Designing a minibinder against a DUF6318 domain-containing protein from Mumia

The surface this binder covers on the Mumia DUF6318 domain-containing protein is made of a helix, several strands and the loops around them. It offers aromatic and other nonpolar side chains, bordered by arginines, a histidine and a glutamate. The 64-residue binder meets it with three helices and a loop.

Target sequence: MTRVGTALAAAVALLSVGACTGEEPAGGDPTTSAPSPRATPSPTPTPAAPTIPPEATEHSADGAAAFVKYYYSAMRYSAMTGDGAILLAASTEECDTCAAMAAYDTKLHKAGGGYEDLPWSPTVTTSQAERDYFVVTTAVTTTPYRYKRRADSPWIEVSPKKRMHLFRVRDTSEGWKVIHLTEQARVPK

Starting binder: NFEDILDDVLDELIKEFGPQAVAYVKFKVPDEYIDVDTDAIEDEELREELKEKVKEVLEKYKSQ

Backbone model:
């Protein structure tokens, strides 16, 4: 079934409904204008887009592993900027999780929210060739991070967790792409 | 107030599993129904863990 398109379209539609409410910049507080002379500011620079490392161009278990580490950088960029184009370019259309992550990042950013950082620290635990793709597993942690749903929302604080991810990746004529990303049951703790 | 409930479910899943977990639930309109997407998660133990987490969040709204 078209789970990626269906879930994403419905989730995006529902999430976008909440994007335009609860603005409380100044919440009716007129005295917040005191910092007028401060650096009210130039636009904040966009973080640099990640680039695919040379190791990730080889059709091998090592190339697949290097690509998966790069993919975490693409996920981080998408989360921090709301621009999922790099993440999606590294993903196939069949990757439901990939599409859902990109869409959610865009939704948060359009509402004035988003991730302040997403500090993935992956370690590749296995990388194995299969018939039509490679399977790469990772043990991944973060340091603490936070995001918000809208500009006027409180920050949501996320404590460090340890997770296991599994990636199925395919080396296509357009380079490596993630075809499936999922969570493993085994948690290192 | 279905949108608030969905947002809370997603926040709890992100806090527990990370940002990719936004893909682990689906919902049905017009039934306003939230469930774990069994096709997105191959491991049965993880599916049950996610189902329990979703259930915990939804129970916060039963008394409203």
């Amino acid at each position: 079934m078209t789970r990626v398109g269906t879930a994403l379209a419905a989730a995006v539609a529902l999430l976008s409904v909440g994007a335009c409410t609860g603005e409380e910049p100044a919440g009716g507080d007129p005295t917040t204008s005191a910092p007028s002379p401060r650096a009210t500011p130039s636009p904040t620079p966009t973080p640099a887009a990640p680039t695919i490392p040379p190791e990730a161009t080889e059709h091998s278990a090592d190339g697949a592993a290097a690509f998966v580490k790069y993919y975490y950088s693409a996920m981080r960029y998408s989360a921090m900027t709301g621009d999922g184009a790099i993440l999606l370019a590294a993903s196939t259309e069949e990757c439901d999780t990939c599409a859902a992550m990109a869409a959610y990042d865009t939704k948060l950013h359009k509402a004035g929210g988003g991730y302040e950082d997403l500090p993935w620290s992956p370690t590749v635990t296995t990388s194995q060739a299969e018939r039509d793709y490679f399977v790469v597993t990772t043990a991944v942690t973060t340091t603490p991070y936070r995001y918000k749903r809208r500009a006027d929302s409180p920050w949501i604080e996320v404590s460090p967790k340890k997770r296991m991810h599994l990636f199925r990746v395919r080396d296509t004529s357009e380079g490596w792409k993630v075809i499936h990303l999922t969570e493993q049951a085994r948690v290192p703790k | 107030n279905f949108e608030d409930i969905l947002d809370d479910v997603l926040d709890e899943l992100i806090k527990e599993f990370g940002p990719q977990a936004v893909a682990y639930v689906k919902f049905k309109v017009p039934d306003e129904y939230i469930d774990v997407d069994t096709d997105a998660i191959e491991d049965e133990e993880l599916r049950e863990e996610l189902k329990e987490k979703v259930k915990e969040v939804l129970e916060k709204y039963k008394s409203q």

All structures here are computed, and each change in binding reflects how a structure prediction model rates that variant's interface, with nothing measured. Each step mutates the working design, the best binder so far, and is compared with it.

1. What happens with Q20->E in the binder's second helix and F27->L in its strand? Predicted binding is about the same, and the starting binder remains the working design. Q20 rests against target M101 and hydrogen-bonds to target H165 and E183. Glutamate keeps the M101 and H165 contacts, but trades the bond to E183 for a nearby like charge, at no evident net cost. Neither side chain at binder position 27 steadily touches the target.

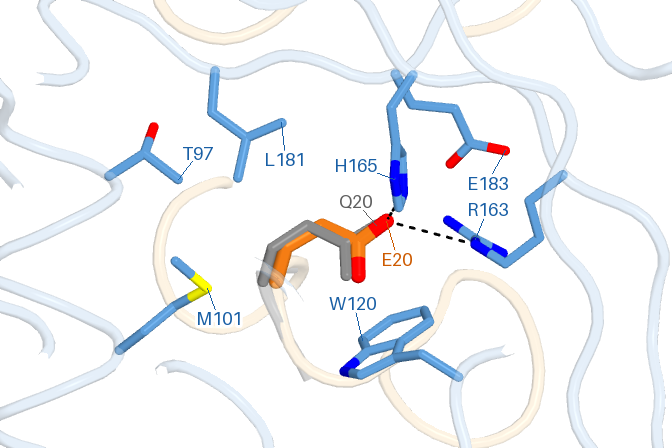
Q20->E near target M101, H165 and E183, with the old side chain gray, the new one orange and target residues blue. Only one of the repeated predictions is pictured each time, with dashes for its possible hydrogen bonds; a bond that most other predictions lack is treated as absent in the text.

2. How does the binder fare with L6->S in the first helix and Q20->V? By the model, it is about as likely to bind, so neither mutation is kept. Binder position 6 has no lasting target contact before or after. Valine lies against target E183 but cannot form glutamine's side-chain hydrogen bonds, which suggests that those bonds are dispensable here.

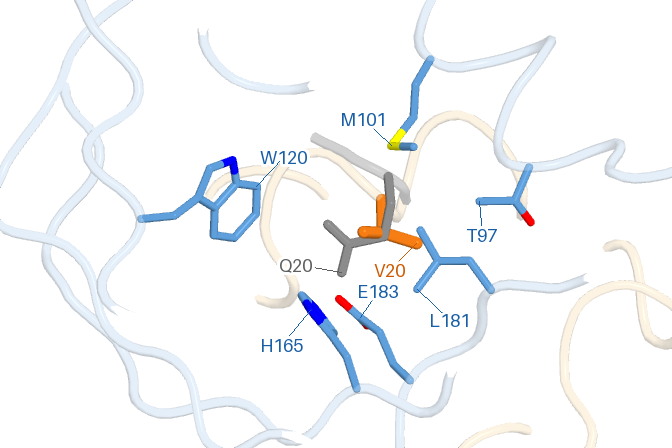
Q20->V with target M101, H165 and E183.

3. What follows from K15->A in the first helix and A23->V in the second? This variant is predicted to bind worse and is set aside. Binder K15 lies along target I156, whereas alanine only grazes target V158. Binder A23 sits against T97 on the target helix; valine also reaches target M101, while binder Q20 loses its contact with that methionine. Lost packing at 15 or crowding at 23 could be responsible, and this pair cannot tell us which.

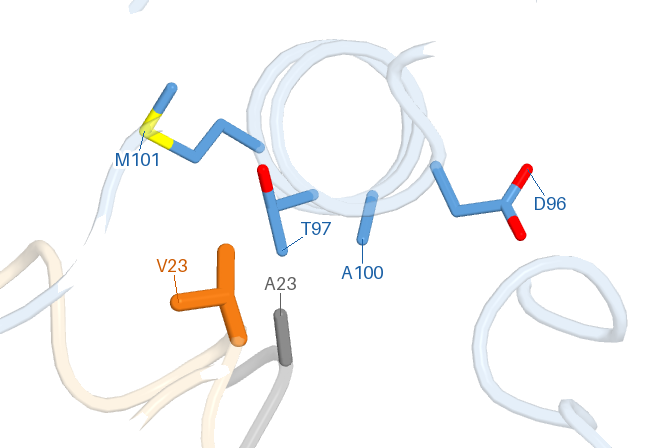
A23->V beside target T97, A100 and M101.

4. What does K15->P do on its own? The prediction hardly moves, and the working design stays. Proline rests on target V158 in place of I156. Elsewhere, binder Q20 loses its hydrogen bond to target E183, while binder A40 and E42 gain backbone bonds to that residue. Proline lacks a backbone NH and often strains helices, but this design seems to accommodate it.

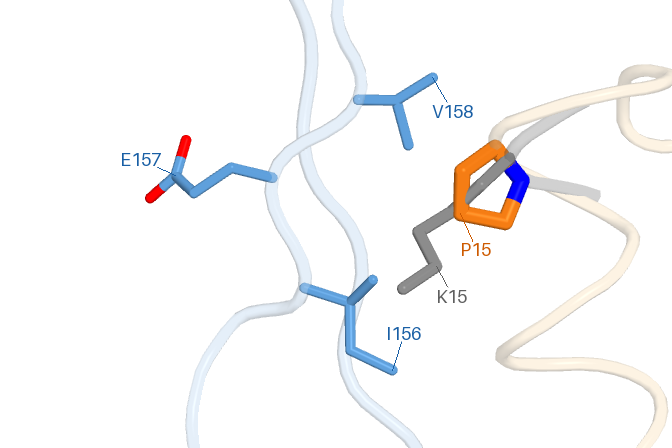
K15->P beside target I156, E157 and V158.

5. Now take I14->Y in the first helix and E49->K in the third: what results? The binder is less likely to bind, by the model, and both are dropped. Tyrosine touches the same target residues as I14, Y104 and Y147, so its bulk finds no new partner. Binder E49 brushes target R163, while lysine has no steady contact. An awkward ring or a positive charge near the arginine might explain the decline, but neither mutation is tested alone.

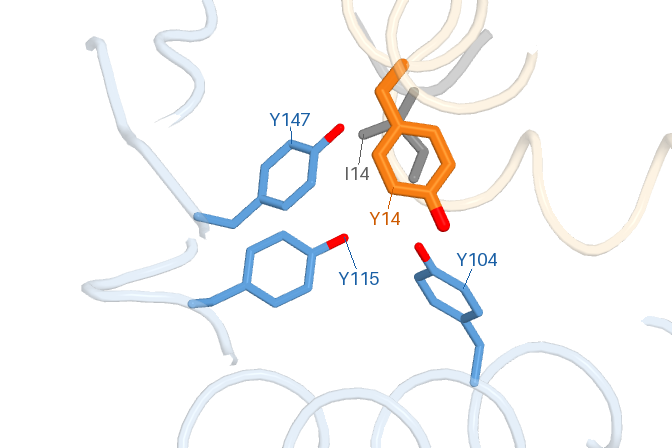
I14->Y among target Y104, Y115 and Y147.

6. What if K15->P is combined with A23->V? Binding is predicted to be worse, so the working design is unchanged. Proline now only skims target I156, V158, S159 and K161, and valine again extends from target T97 to M101. Since K15->P alone is neutral in this same design, the comparison points to A23->V, at least alongside proline. A branched side chain may be too bulky where the two helices meet.

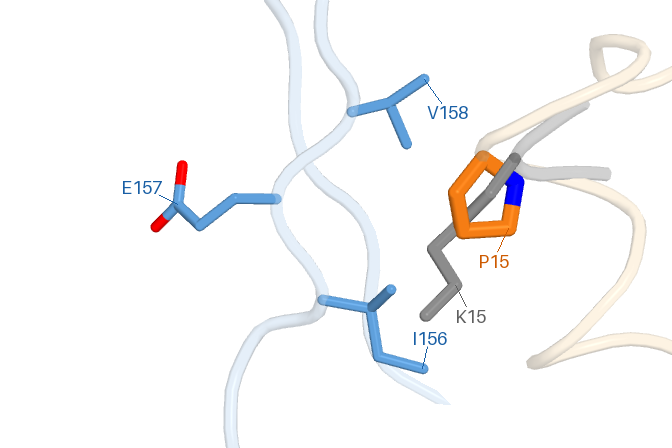
K15->P with target I156, E157 and V158.

7. How does D7->S, in the first helix, affect things? The model finds no real difference, and the mutation is not kept. Binder D7 forms a salt bridge with target R149. Serine gives that up, but still lies against the arginine and hydrogen-bonds to it through the backbone. Binder D8 and D11 also pair with R149, which may make this one charge expendable.

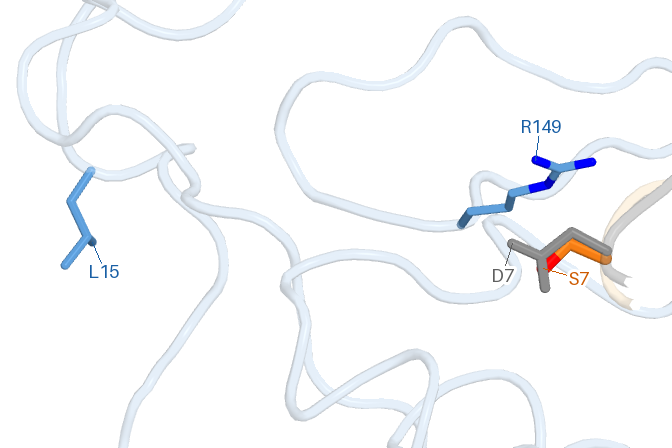
D7->S near target R149.

8. What comes of Y24->F in the second helix and E42->D in the loop before the third? The variant is predicted to bind about as well and is not adopted. Phenylalanine keeps the packing on target E183 but loses tyrosine's hydrogen bond to its backbone. The shorter aspartate gives up a salt bridge with target R168, instead hydrogen-bonding to target T182 and, backbone to backbone, to E183. The new bonds may offset the lost ones.

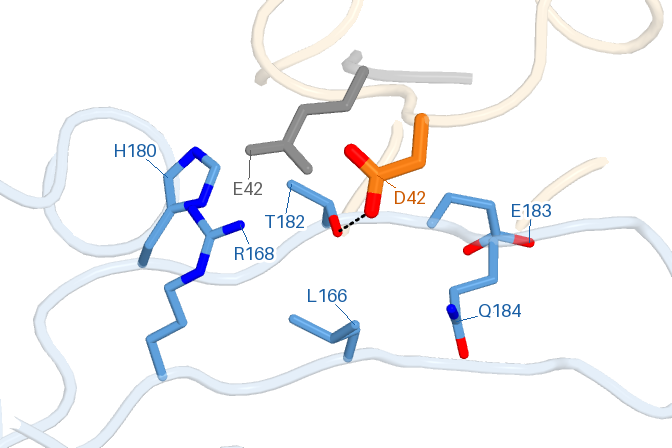
E42->D near target R168, T182 and E183.

9. And L10->M in the first helix, together with A23->V? By the model, this binder is less likely to bind, and it is discarded. Methionine settles against target Y104, which leucine only brushes. Valine once more reaches target M101, and binder Q20 loses its packing there. A23->V has now accompanied a decline with three different partners, strengthening the inference that position 23 needs to stay small.

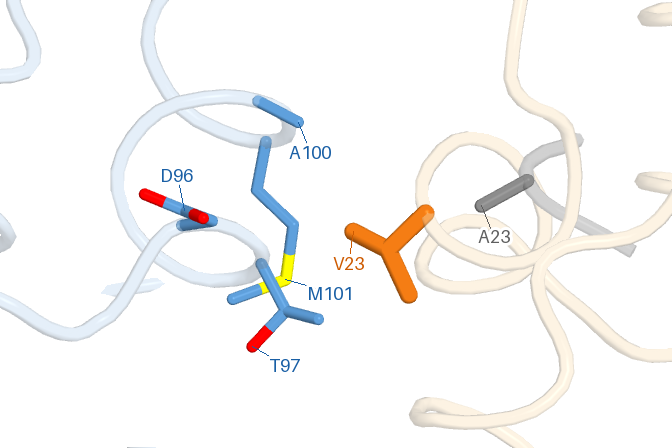
A23->V against target T97, A100 and M101.

10. Where do Q20->Y and E49->D leave the binder? Its predicted binding is essentially level, so nothing is carried forward. Tyrosine lies against target M101, W120 and H165, exchanging glutamine's hydrogen bonds for ring packing. Aspartate at 49 grazes target R186 in place of R163. Binder position 20 apparently has room for a ring, though the pair gains nothing.

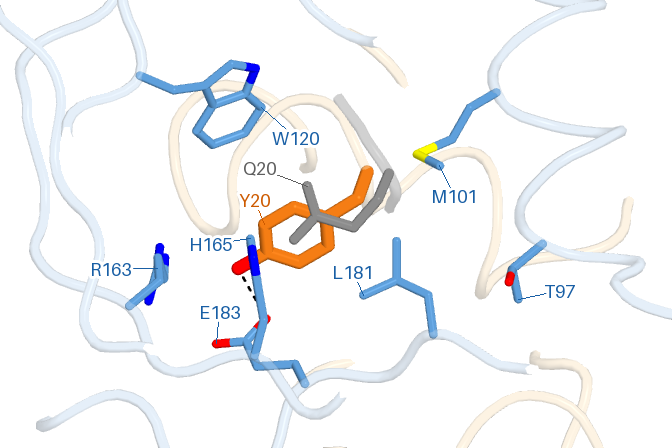
Q20->Y among target M101, W120 and H165.

11. What is the effect of L6->F in the first helix and P30->L in a loop? The binder is predicted to bind better, and this becomes the working design. Neither position steadily touches the target, before or after. Elsewhere, binder D43 gains a hydrogen bond to the backbone of target A185, and binder D7 loses its salt bridge with target R149. These contacts do not explain the gain. The mutations may alter the binder's own packing, but their shares are unknown.

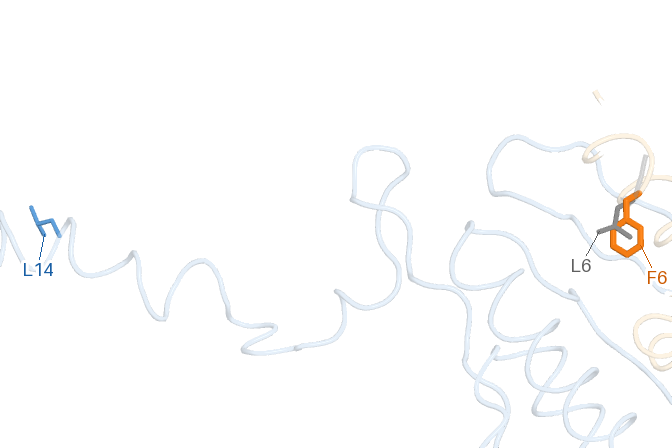
L6->F, with target L14 drawn.

12. How does this design respond to P19->Y and Q20->D, neighbors in the second helix? It is no more or less likely to bind, by the model, and the pair is left behind. Binder P19 nestles against target Y115, L118 and W120. Tyrosine keeps these, adds target M101 and Y104, and hydrogen-bonds to target D105 and, through the backbone, Y145. Aspartate retains the bond to target H165 and pairs with R163, but sits near the like charge of E183. Binder E16 meanwhile loses a salt bridge with target K161.

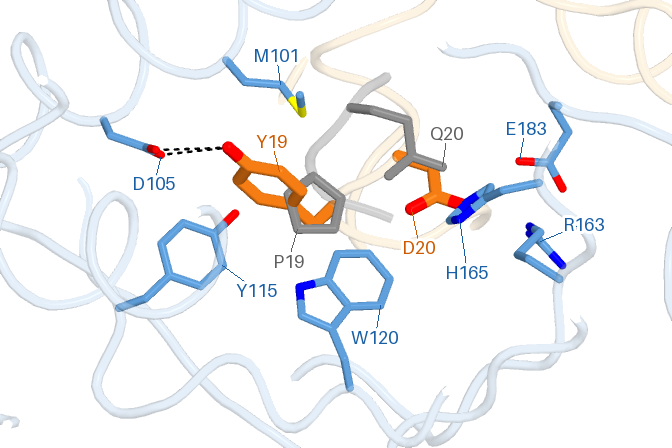
P19->Y and Q20->D with target D105, W120, R163, H165 and E183.

13. What about P19->Y by itself? Predicted binding again holds steady, and proline stays. Tyrosine makes the same broad set of contacts, but binder I14 comes away from target Y104 and binder Q20 from target M101. The large ring may simply take over surface that its neighbors already cover, so a wider reach need not mean a better interface.

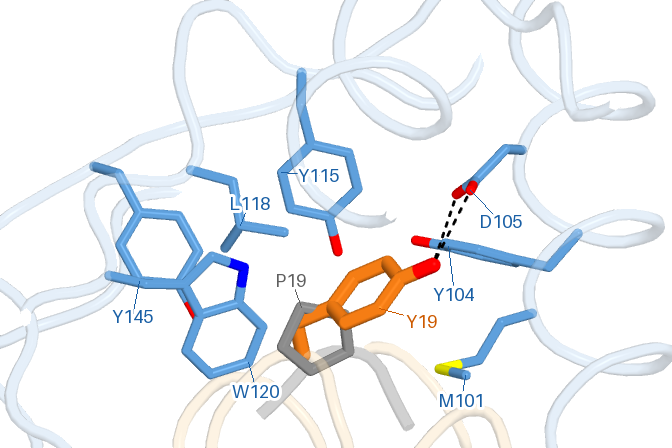
P19->Y among target Y104, D105, Y115, L118 and W120.

14. What does K15->P do now that the binder carries F6 and L30? This time it is predicted to bind worse, and lysine is retained. As in step 4, the contact moves from target I156 to V158. Binder D7 regains its salt bridge with target R149 but loses a backbone bond to it, while binder I14 and E42 lose contact with target Y104 and H180, respectively. The local swap cannot explain the differing outcomes; tolerance of proline seems to depend on the rest of the binder.

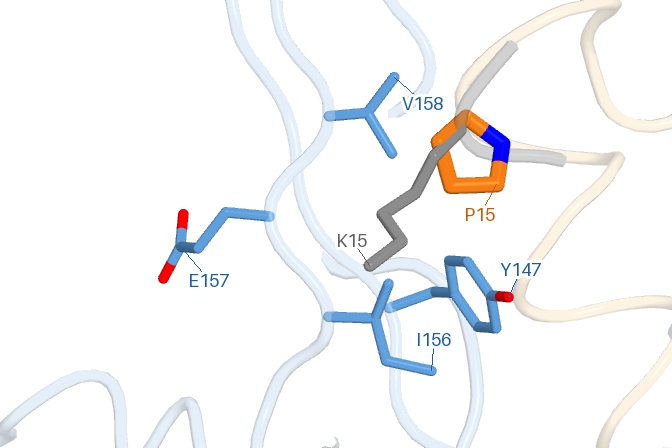
K15->P near target Y147, I156 and V158.

15. What happens when D7->W accompanies Q20->R? The model rates the variant less likely to bind, so both are rejected. Tryptophan spreads over target Y104, K107, L108 and R149, without the backbone bond D7 makes to R149. Arginine leaves target H165 and E183 for a salt bridge with D105, lying against M75, M101 and W120. The binder's loop also loses contacts with target H180 and A185. Either large side chain might disturb the binder's seating.

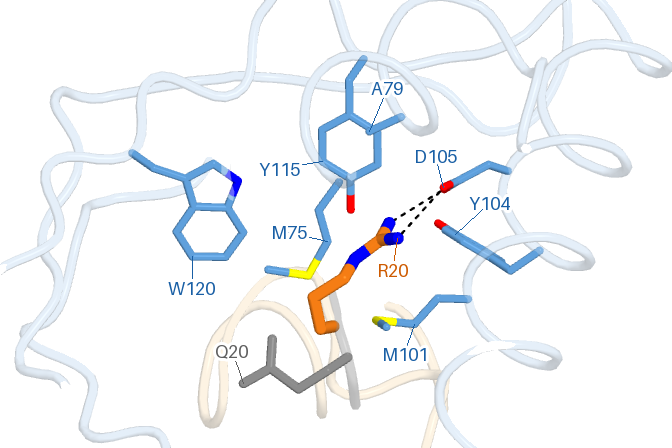
Q20->R with target M75, M101, D105 and W120.

16. How do L46->I and E49->L, both in the third helix, play out? Together they make the binder more likely to bind, by the model, and both enter the working design. Isoleucine covers the same target residues as leucine, E183, Q184 and A185. Leucine at 49 just reaches target R163, where glutamate had no steady contact. Binder E16, F17 and D43 gain packing on target R163, E183 and Q184, respectively. The binder may sit more snugly along this edge, though neither mutation can be credited alone.

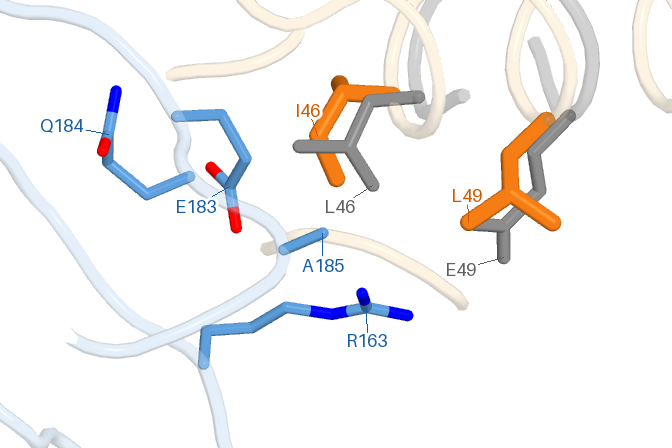
L46->I and E49->L near target R163, E183, Q184 and A185.

17. What does Q20->D do alone in this design? The result is predicted to bind better and becomes the working design. Aspartate keeps the hydrogen bond to target H165 and packs against it, giving up glutamine's contact with M101 and bond to E183, whose like charge is close by. Binder Y24 gains packing on target T182 and a bond to the E183 backbone, while binder E16 loses its salt bridge with target R163. The short side chain may help the helix settle. Since it brought no gain alongside P19->Y in step 12, the benefit probably depends on context.

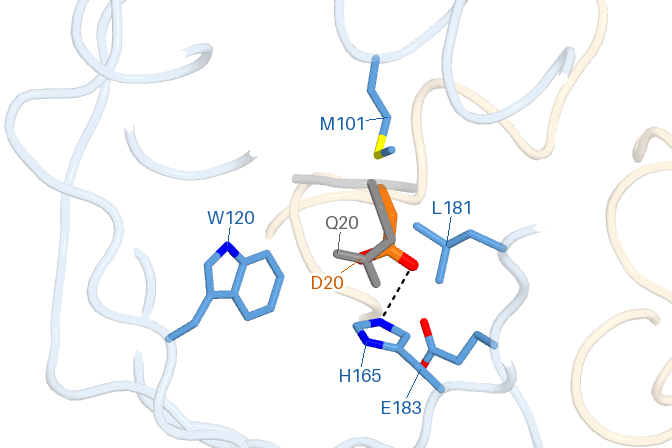
Q20->D with target M101, H165 and E183.

The best design overall carries L6->F, Q20->D, P30->L, L46->I and E49->L. It is predicted to bind far better than the starting binder, and the model is confident in its interface.

Final binder: NFEDIFDDVLDELIKEFGPDAVAYVKFKVLDEYIDVDTDAIEDEEIRELLKEKVKEVLEKYKSQ

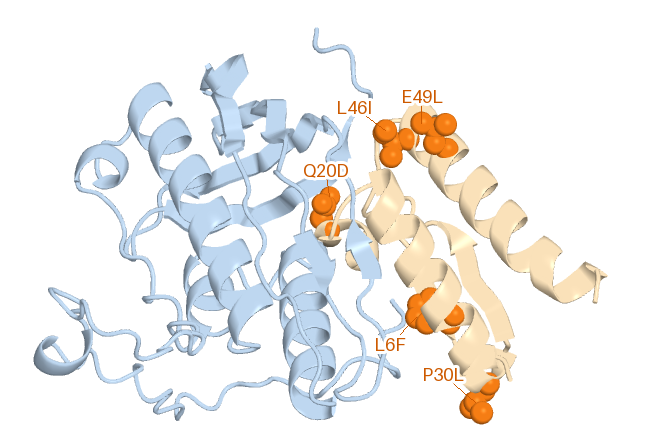
The whole final complex, with the target pale blue, the binder pale orange and side chains that differ from the start as orange spheres.

What does this target want from a binder? The predictions favor an acidic first helix, with binder D7, D8 and D11 around target R149, although serine can replace D7. Nonpolar L10 and I14 meet target Y104 and Y147, K15 lies along target I156, and E16 pairs with target K161. In the binder's second helix, compact P19 suffices against target Y115, L118, W120 and Y145, V22 covers target M101 and Y104, and small A23 fits against target T97. Binder position 20 accepts varied side chains, with aspartate facing target H165 favored in the final setting.

Along the target's T182 to A185 stretch, the predictions favor an aromatic residue at binder position 24, the loop's hydrogen bonds, and isoleucine at 46 together with leucine at 49. Binder F6 and L30 are favored as a pair despite making no steady target contact. The predictions argue against valine at binder position 23, proline at 15 once F6 and L30 are present, and the pairs I14->Y with E49->K and D7->W with Q20->R. Enlarging a side chain just to touch more of this target brings no dependable predicted gain.